# Fitting a nanobody to a thioredoxin-like ferredoxin

How does a binder cover an oily patch while accommodating the charges around it? That is the problem posed by this site on a thioredoxin-like [2Fe-2S] ferredoxin from Peptostreptococcaceae, where phenylalanine, valine and methionine lie among acidic and basic side chains.

Target sequence: MKNLNIDICCGARCTMMGAVDLLEKAESFKSVFPDDNIIVQVVPCTQECKGTKTSAAPIVTINNEKMLNATPQKVMEKMMEVLR

Starting nanobody: QVQLQESGGGLVQPGGSLRLSCAASGTGADLLAMGWYRQAPGKERELVASIILDDFIKYAESVEGRFTISRDNVKNTLYLQMNSLKPEDTAMYYCRDERRKSWGQGTQVTVSS

Folding the sequences together gives this model.
């Protein structure tokens, strides 16, 4: 049994940049890997993208490792590295 | 319990092609999260390709553009199409059920002139 914790930022910028799709993809892993402990959480905006012209959104944290400019492919690959 | 059986390996010349099959059987057999791995003599087993659900496919950099992973859910069979084969692709190839952490027995691929 593997432990996977995923925190997805719910701030307006992260939502606009695709955090909802990331949430849906992460939730789908619970049914695919029922024998692993997968926790998906929506977390408050950390404001890490403030004050720059380059957006860091969407922001996802996987097992305490922060991912900036997250994409469905990057998130899925990181999740599989943990579950493998 | 899921059982996995690989087939389709063999001896092929450089530049040739092979298609590996991995038949899944047993109670609860499905192909939702599957991978192909290989192990050359004296090396660690490495991921070659994986397919998760219908839309997440990853290839090792060394095989990208030459190998294609696919599955047939009606036949419960996973495939690996290997094109433009090179001597460095020589290895025992295994399929793995990533959900259940179970392995097939392997099929040998040898690329030699």

Every structure and binding effect here is computed, not measured. Numbering runs sequentially along each chain, without an antibody scheme, and residues belong to the nanobody unless marked as the target's. Each mutant is built from and compared with the baseline, the best design so far.

## 1. I52M and K101A

Do I52M and K101A raise, lower or preserve binding?

Result: They are predicted to lower it sharply.

In the baseline, Ile52 in CDR2 rests against target Phe29 and Met80. Lys101 in CDR3 forms a salt bridge with target Asp36 and a hydrogen bond to the target's Leu83 backbone. Alanine's side chain can do neither, a plausible reason why no reliable pose emerges, though the flexible methionine may contribute.

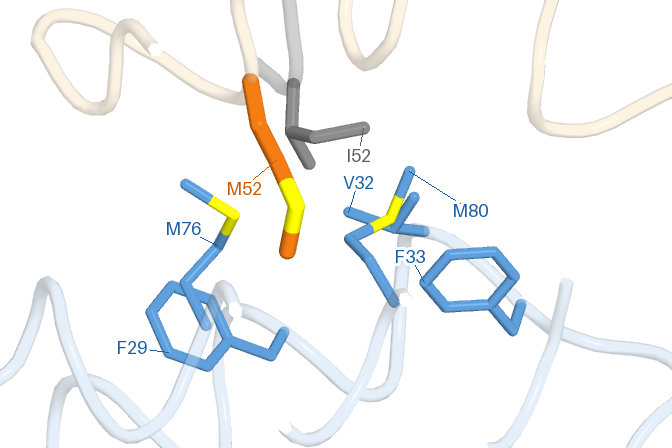
I52M near target Phe29, Met76 and Met80, with the old side chain gray, the new one orange and target residues blue. Throughout, dashed lines are the polar contacts of just the one model drawn; only those that persist from model to model count as bonds in the text.

## 2. F56T and E98K

True or false: F56T with E98K changes binding very little.

Result: False; predicted binding deteriorates greatly.

Phe56 in CDR2 covers target Lys25, Pro72, Gln73 and Met76, while Glu98 in CDR3 touches target Met80 and pairs with target Arg84. Threonine offers less surface and lysine reverses the charge. Either could explain the uncertain docking.

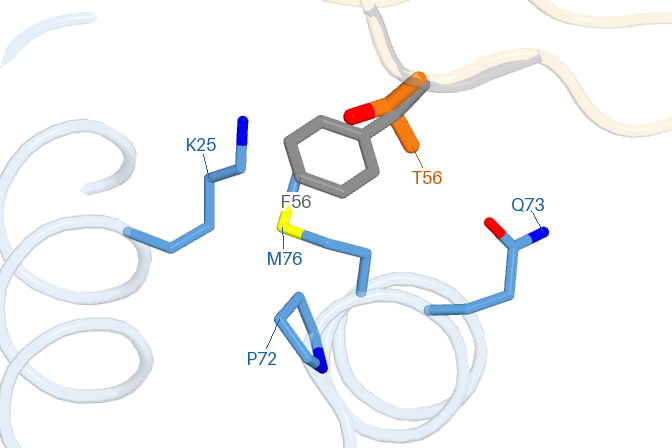
F56T beside target Lys25, Pro72, Gln73 and Met76.

## 3. A33L, L53F and R96W

What do A33L, L53F and R96W do to binding strength?

Result: Computed strength falls steeply.

Ala33 in CDR1 meets target Phe33, Leu53 in CDR2 meets target Val32, and Arg96 in CDR3 grazes target Arg84. All three replacements add bulk, so crowding may be why the mutant finds no convincing pose.

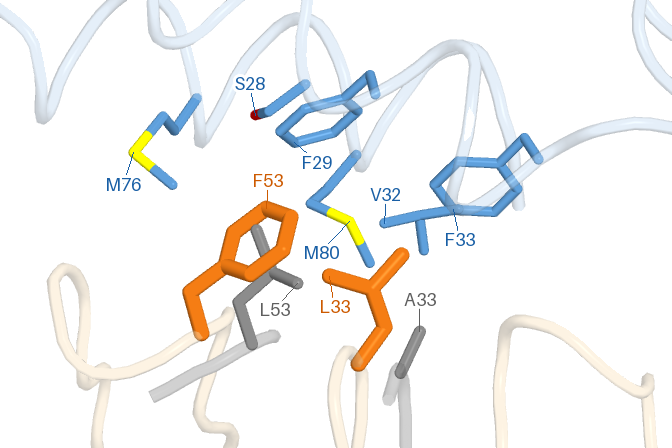
L53F and A33L near target Phe29, Val32 and Phe33.

## 4. L32K and E98Y

Is there any binding benefit from L32K and E98Y?

Result: None; the pair is a predicted liability.

Leu32 in CDR1 only brushes target Val32, whereas tyrosine at 98 removes the acid facing target Arg84. The complex is too uncertain to show which change matters.

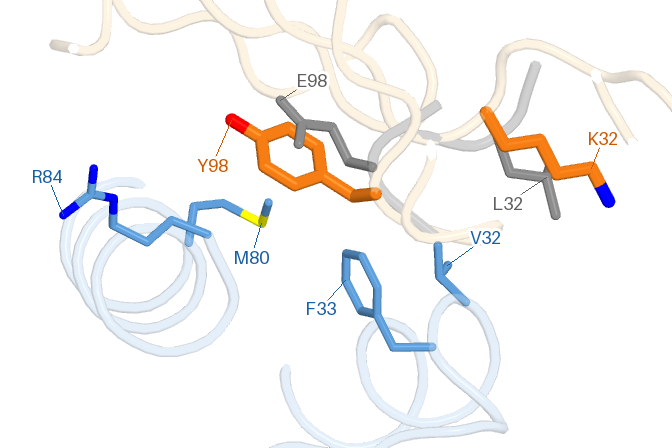
E98Y and L32K with target Val32, Phe33, Met80 and Arg84.

## 5. I57S and K58R

Will I57S and K58R in CDR2 strengthen, weaken or maintain binding?

Result: They weaken it in the prediction.

Arg58 lies against target Glu77 as lysine did, but Ser57 loses the backbone hydrogen bond to target Gln73. The salt bridges from Asp55 to target Lys25 and from Glu98 to target Arg84 also disappear. Serine has the same backbone atoms as isoleucine, so the loop has probably shifted.

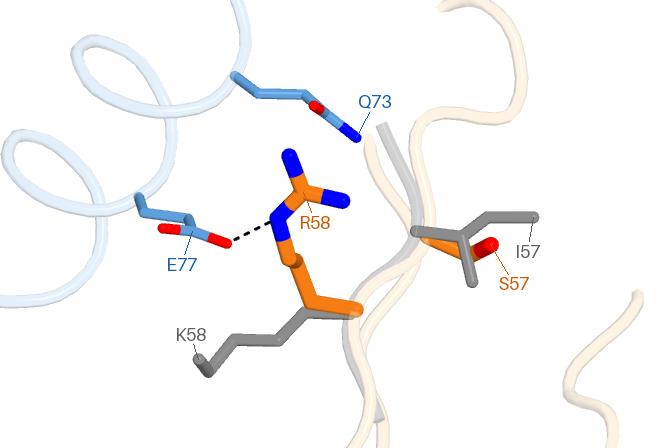
K58R and I57S beside target Gln73 and Glu77.

## 6. I52V and K101R

True or false: I52V with K101R leaves binding much as it was.

Result: False; predicted binding improves.

The smaller Val52 still reaches target Phe29 and Met80. Arg101 keeps both links to target Asp36 and Leu83, despite approaching positively charged target Lys2. Arginine's broad hydrogen-bonding tip may suit this spot, but the contacts do not establish the cause. Both replacements enter the baseline.

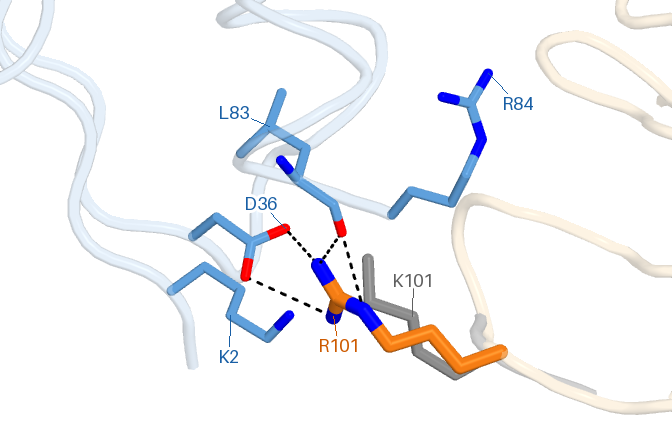
K101R among target Lys2, Asp36, Leu83 and Arg84.

## 7. S50G and R101S

How do S50G and R101S affect binding strength?

Result: Modelled strength drops sharply.

Ser50 in CDR2 now hydrogen-bonds to target Arg84, and glycine removes its hydroxyl. Serine at 101 is short and uncharged, so it cannot form the salt bridge to target Asp36. Losing these polar links may explain the lack of a dependable pose.

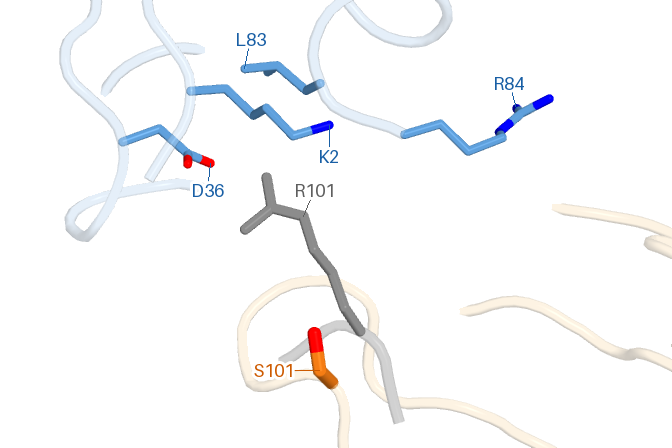
R101S with target Lys2, Asp36, Leu83 and Arg84.

## 8. L32W and F56R

Does binding gain anything from L32W and F56R?

Result: No; they carry a predicted cost.

Trp32 makes fuller contact with target Val32. However, the baseline's Phe56 spans target Gln73, Met76, Glu77 and Met80, and arginine retains only Met76. It also brings positive charge near target Lys25, whose bridge to Asp55 breaks. These losses probably outweigh the added packing.

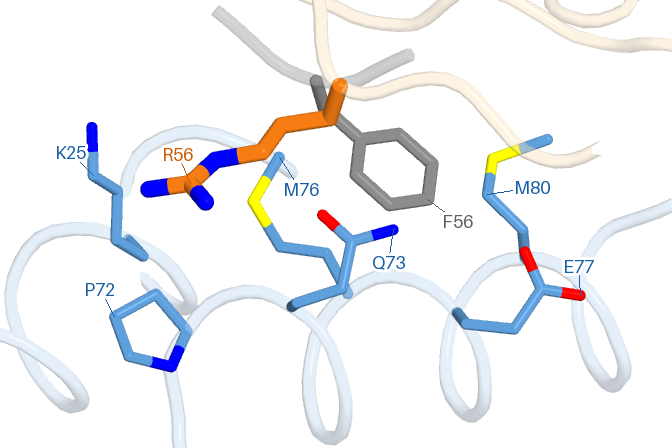
F56R near target Lys25, Gln73, Met76, Glu77 and Met80.

## 9. V52L and R101H

Do V52L and R101H raise, lower or preserve binding?

Result: They lower predicted binding substantially.

No trustworthy pose appears. Leucine changes the shape presented to target Phe29 and Met80, while histidine, shorter than arginine and mostly neutral, is probably a poor partner for target Asp36.

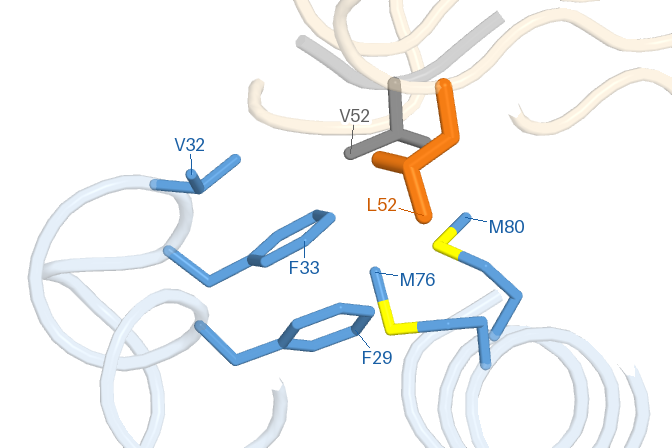
V52L beside target Phe29, Val32, Phe33, Met76 and Met80.

## 10. S50A, R96A and E98R

True or false: S50A, R96A and E98R together make little difference.

Result: False; computed binding deteriorates severely.

All three positions adjoin target Arg84. The mutant removes a hydrogen-bonding hydroxyl, trims a marginal contact and turns an attractive charge into a repulsive one. Its placement is unresolved, so blame cannot be divided.

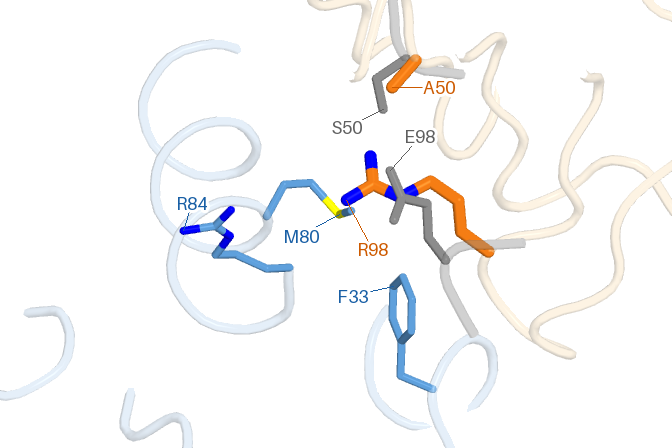
E98R and S50A near target Phe33, Met80 and Arg84.

## 11. F56L and I57L

What is the impact of F56L and I57L on binding strength?

Result: Predicted strength is essentially unaffected.

Leu56 keeps only target Met76 from the ring's contacts, and Lys58 leaves target Glu77. Leu57 preserves the backbone bond to target Gln73. Two nonpolar side chains apparently suffice here, but the baseline stays.

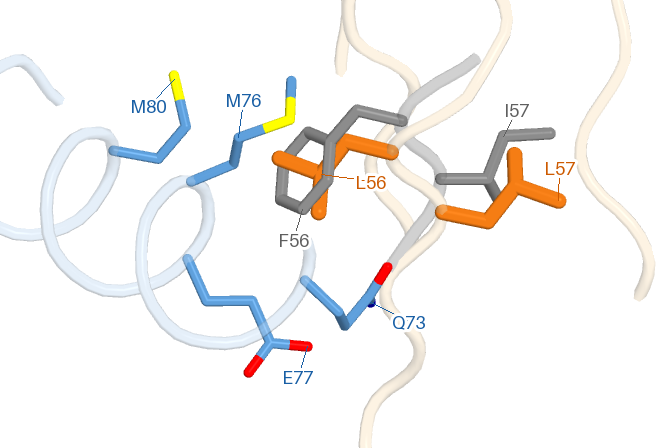
F56L and I57L against target Gln73, Met76, Glu77 and Met80.

## 12. L32E and L53G

Is there any binding benefit from L32E and L53G?

Result: Yes, a predicted benefit.

Glu32 skims target Val32 as leucine did, and Gly53 gives up most contact with that residue. Val52 gains target Phe33 and Arg101 settles against target Lys2, although Ser50 and Glu98 lose their bonds to target Arg84. Removing bulk may let the nanobody sit differently. Both replacements carry forward.

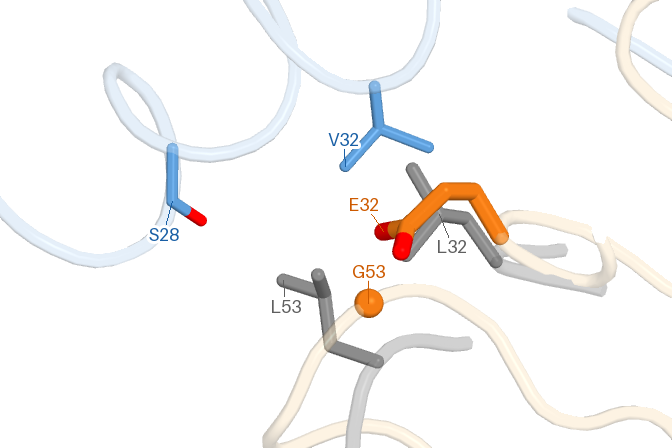
L53G and L32E near target Ser28 and Val32.

## 13. F56I and R96H

Will F56I and R96H strengthen, weaken or maintain binding?

Result: They are predicted to weaken it greatly.

Ile56 touches target Phe29 and Met76 but abandons target Gln73, Glu77 and Met80. His96 makes no lasting contact, and the packing gained by Val52 and Arg101 vanishes, while Glu98 recovers its bridge. Since leucine was tolerated at 56, isoleucine's branching or the change at 96 may be responsible.

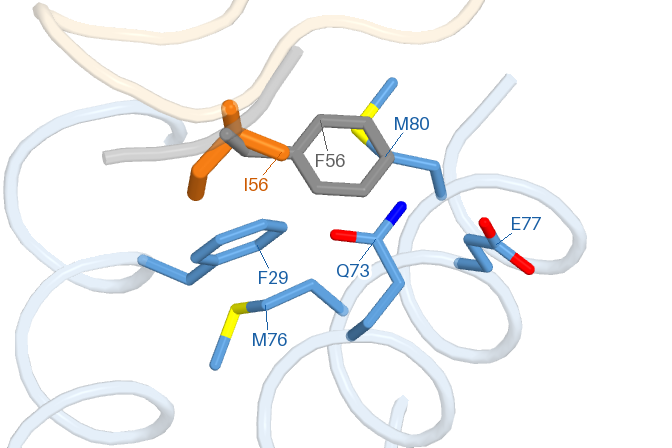
F56I among target Phe29, Gln73, Met76, Glu77 and Met80.

## 14. D30N, S50T and K58E

True or false: D30N, S50T and K58E hardly alter binding.

Result: False; modelled binding improves.

Thr50 restores a hydrogen bond to target Arg84. Glu58 trades lysine's salt bridge with target Glu77 for one with target Arg84, despite remaining near the like-charged glutamate. Framework Leu47 also meets that arginine, so surrounding it plausibly explains the gain. Position 30 in CDR1 stays out of steady contact. All three join the baseline.

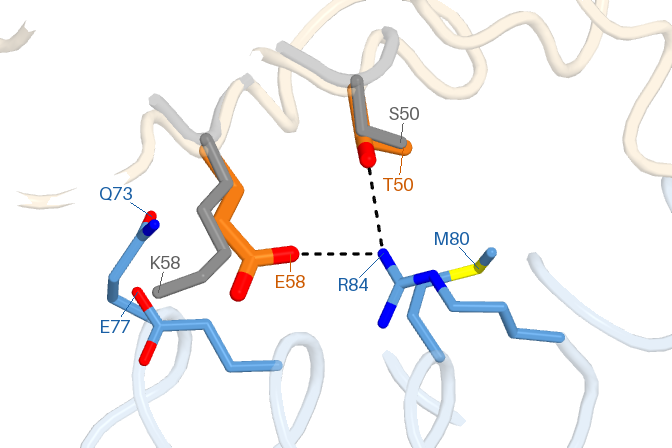
K58E and S50T with target Gln73, Glu77, Met80 and Arg84.

## 15. I57T and R96Q

How do I57T and R96Q affect binding strength?

Result: Predicted strength decreases.

Thr57 keeps the backbone bond to target Gln73. Gln96 loses arginine's faint contact with target Arg84, and Arg99 in CDR3 leaves target Pro34. These small changes do not clearly explain the decline.

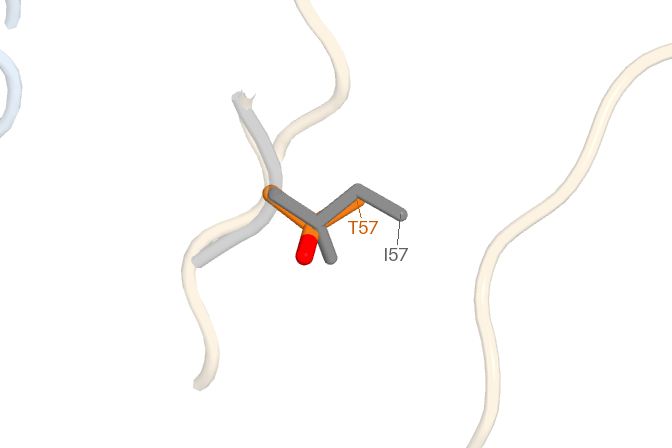
I57T, with no target residue close enough to draw.

## 16. I57L and R99D

Does binding gain anything from I57L and R99D?

Result: No predicted benefit, and no harm.

Leu57 again holds target Gln73 through its backbone. Arg99 hydrogen-bonds to the target's Val32 backbone and lies along target Val32, Phe33 and Pro34. Aspartate keeps only Phe33 and approaches acidic target Asp35 and Asp36. The contacts leave this tolerance unexplained, and the baseline is retained.

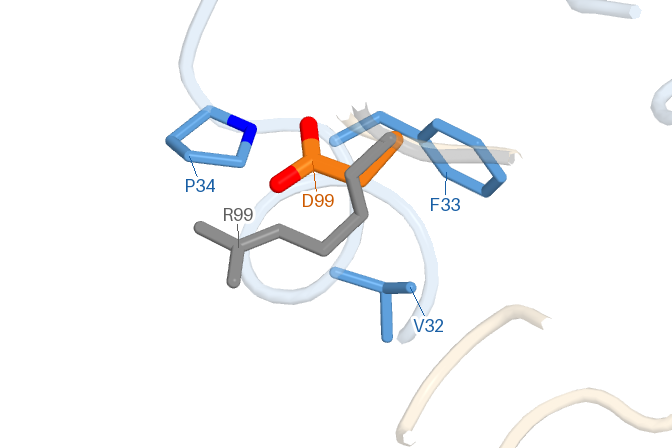
R99D beside target Val32, Phe33 and Pro34.

## 17. V52T, D55N and R101S

Do V52T, D55N and R101S raise, lower or preserve binding?

Result: They lower it sharply in the prediction.

Threonine puts a hydroxyl where valine meets target Phe29, Val32 and Met80. Asparagine and serine remove the charges paired with target Lys25 and Asp36. Any of these could account for the absence of a credible pose.

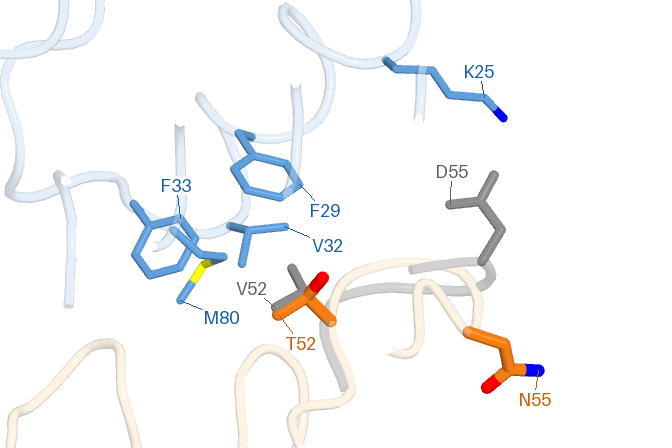
V52T and D55N, overlaid on the baseline pose, near target Lys25, Phe29, Val32, Phe33 and Met80.

## What this target asks of a binder

The best design is mutant 14, carrying D30N, L32E, S50T, I52V, L53G, K58E and K101R. It is predicted to bind far better than the start, with moderate confidence in its interface.

Final sequence: QVQLQESGGGLVQPGGSLRLSCAASGTGANLEAMGWYRQAPGKERELVATIVGDDFIEYAESVEGRFTISRDNVKNTLYLQMNSLKPEDTAMYYCRDERRRSWGQGTQVTVSS

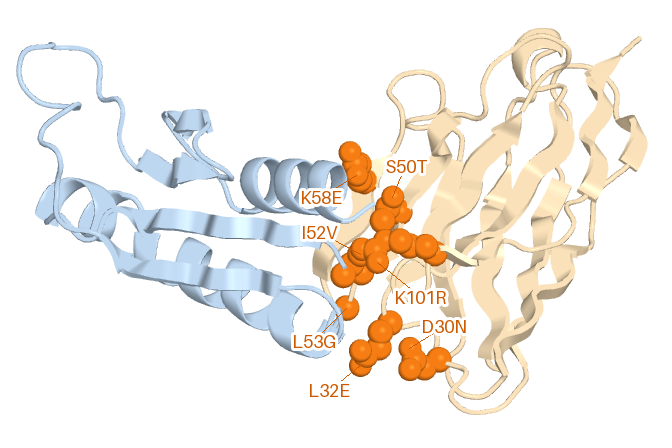
The final complex, with the target pale blue, the nanobody pale orange and side chains that differ from the start as orange spheres.

Replacements always came in groups, so individual preferences are inferences. The predictions favor a compact nonpolar residue at 52 against target Phe29, Val32 and Met80, phenylalanine or leucine at 56 over target Met76, and isoleucine or leucine at 57, whose backbone bonds to target Gln73. Small residues at 33 and 53 fit alongside this patch.

Around it, they favor a long positive side chain at 101 for target Asp36 and the target's Leu83 backbone, and Asp55 opposite target Lys25. Target Arg84 is well served by Tyr37, Leu47, Thr50 and Glu58 together. Position 99 appears more forgiving.

They argue against shortening and neutralizing 101, or placing polar residues at 56 or 57. Glu98 and Arg96 also seem worth keeping: the best design needs no salt bridge from either, yet every mutant that replaces one is predicted to bind worse.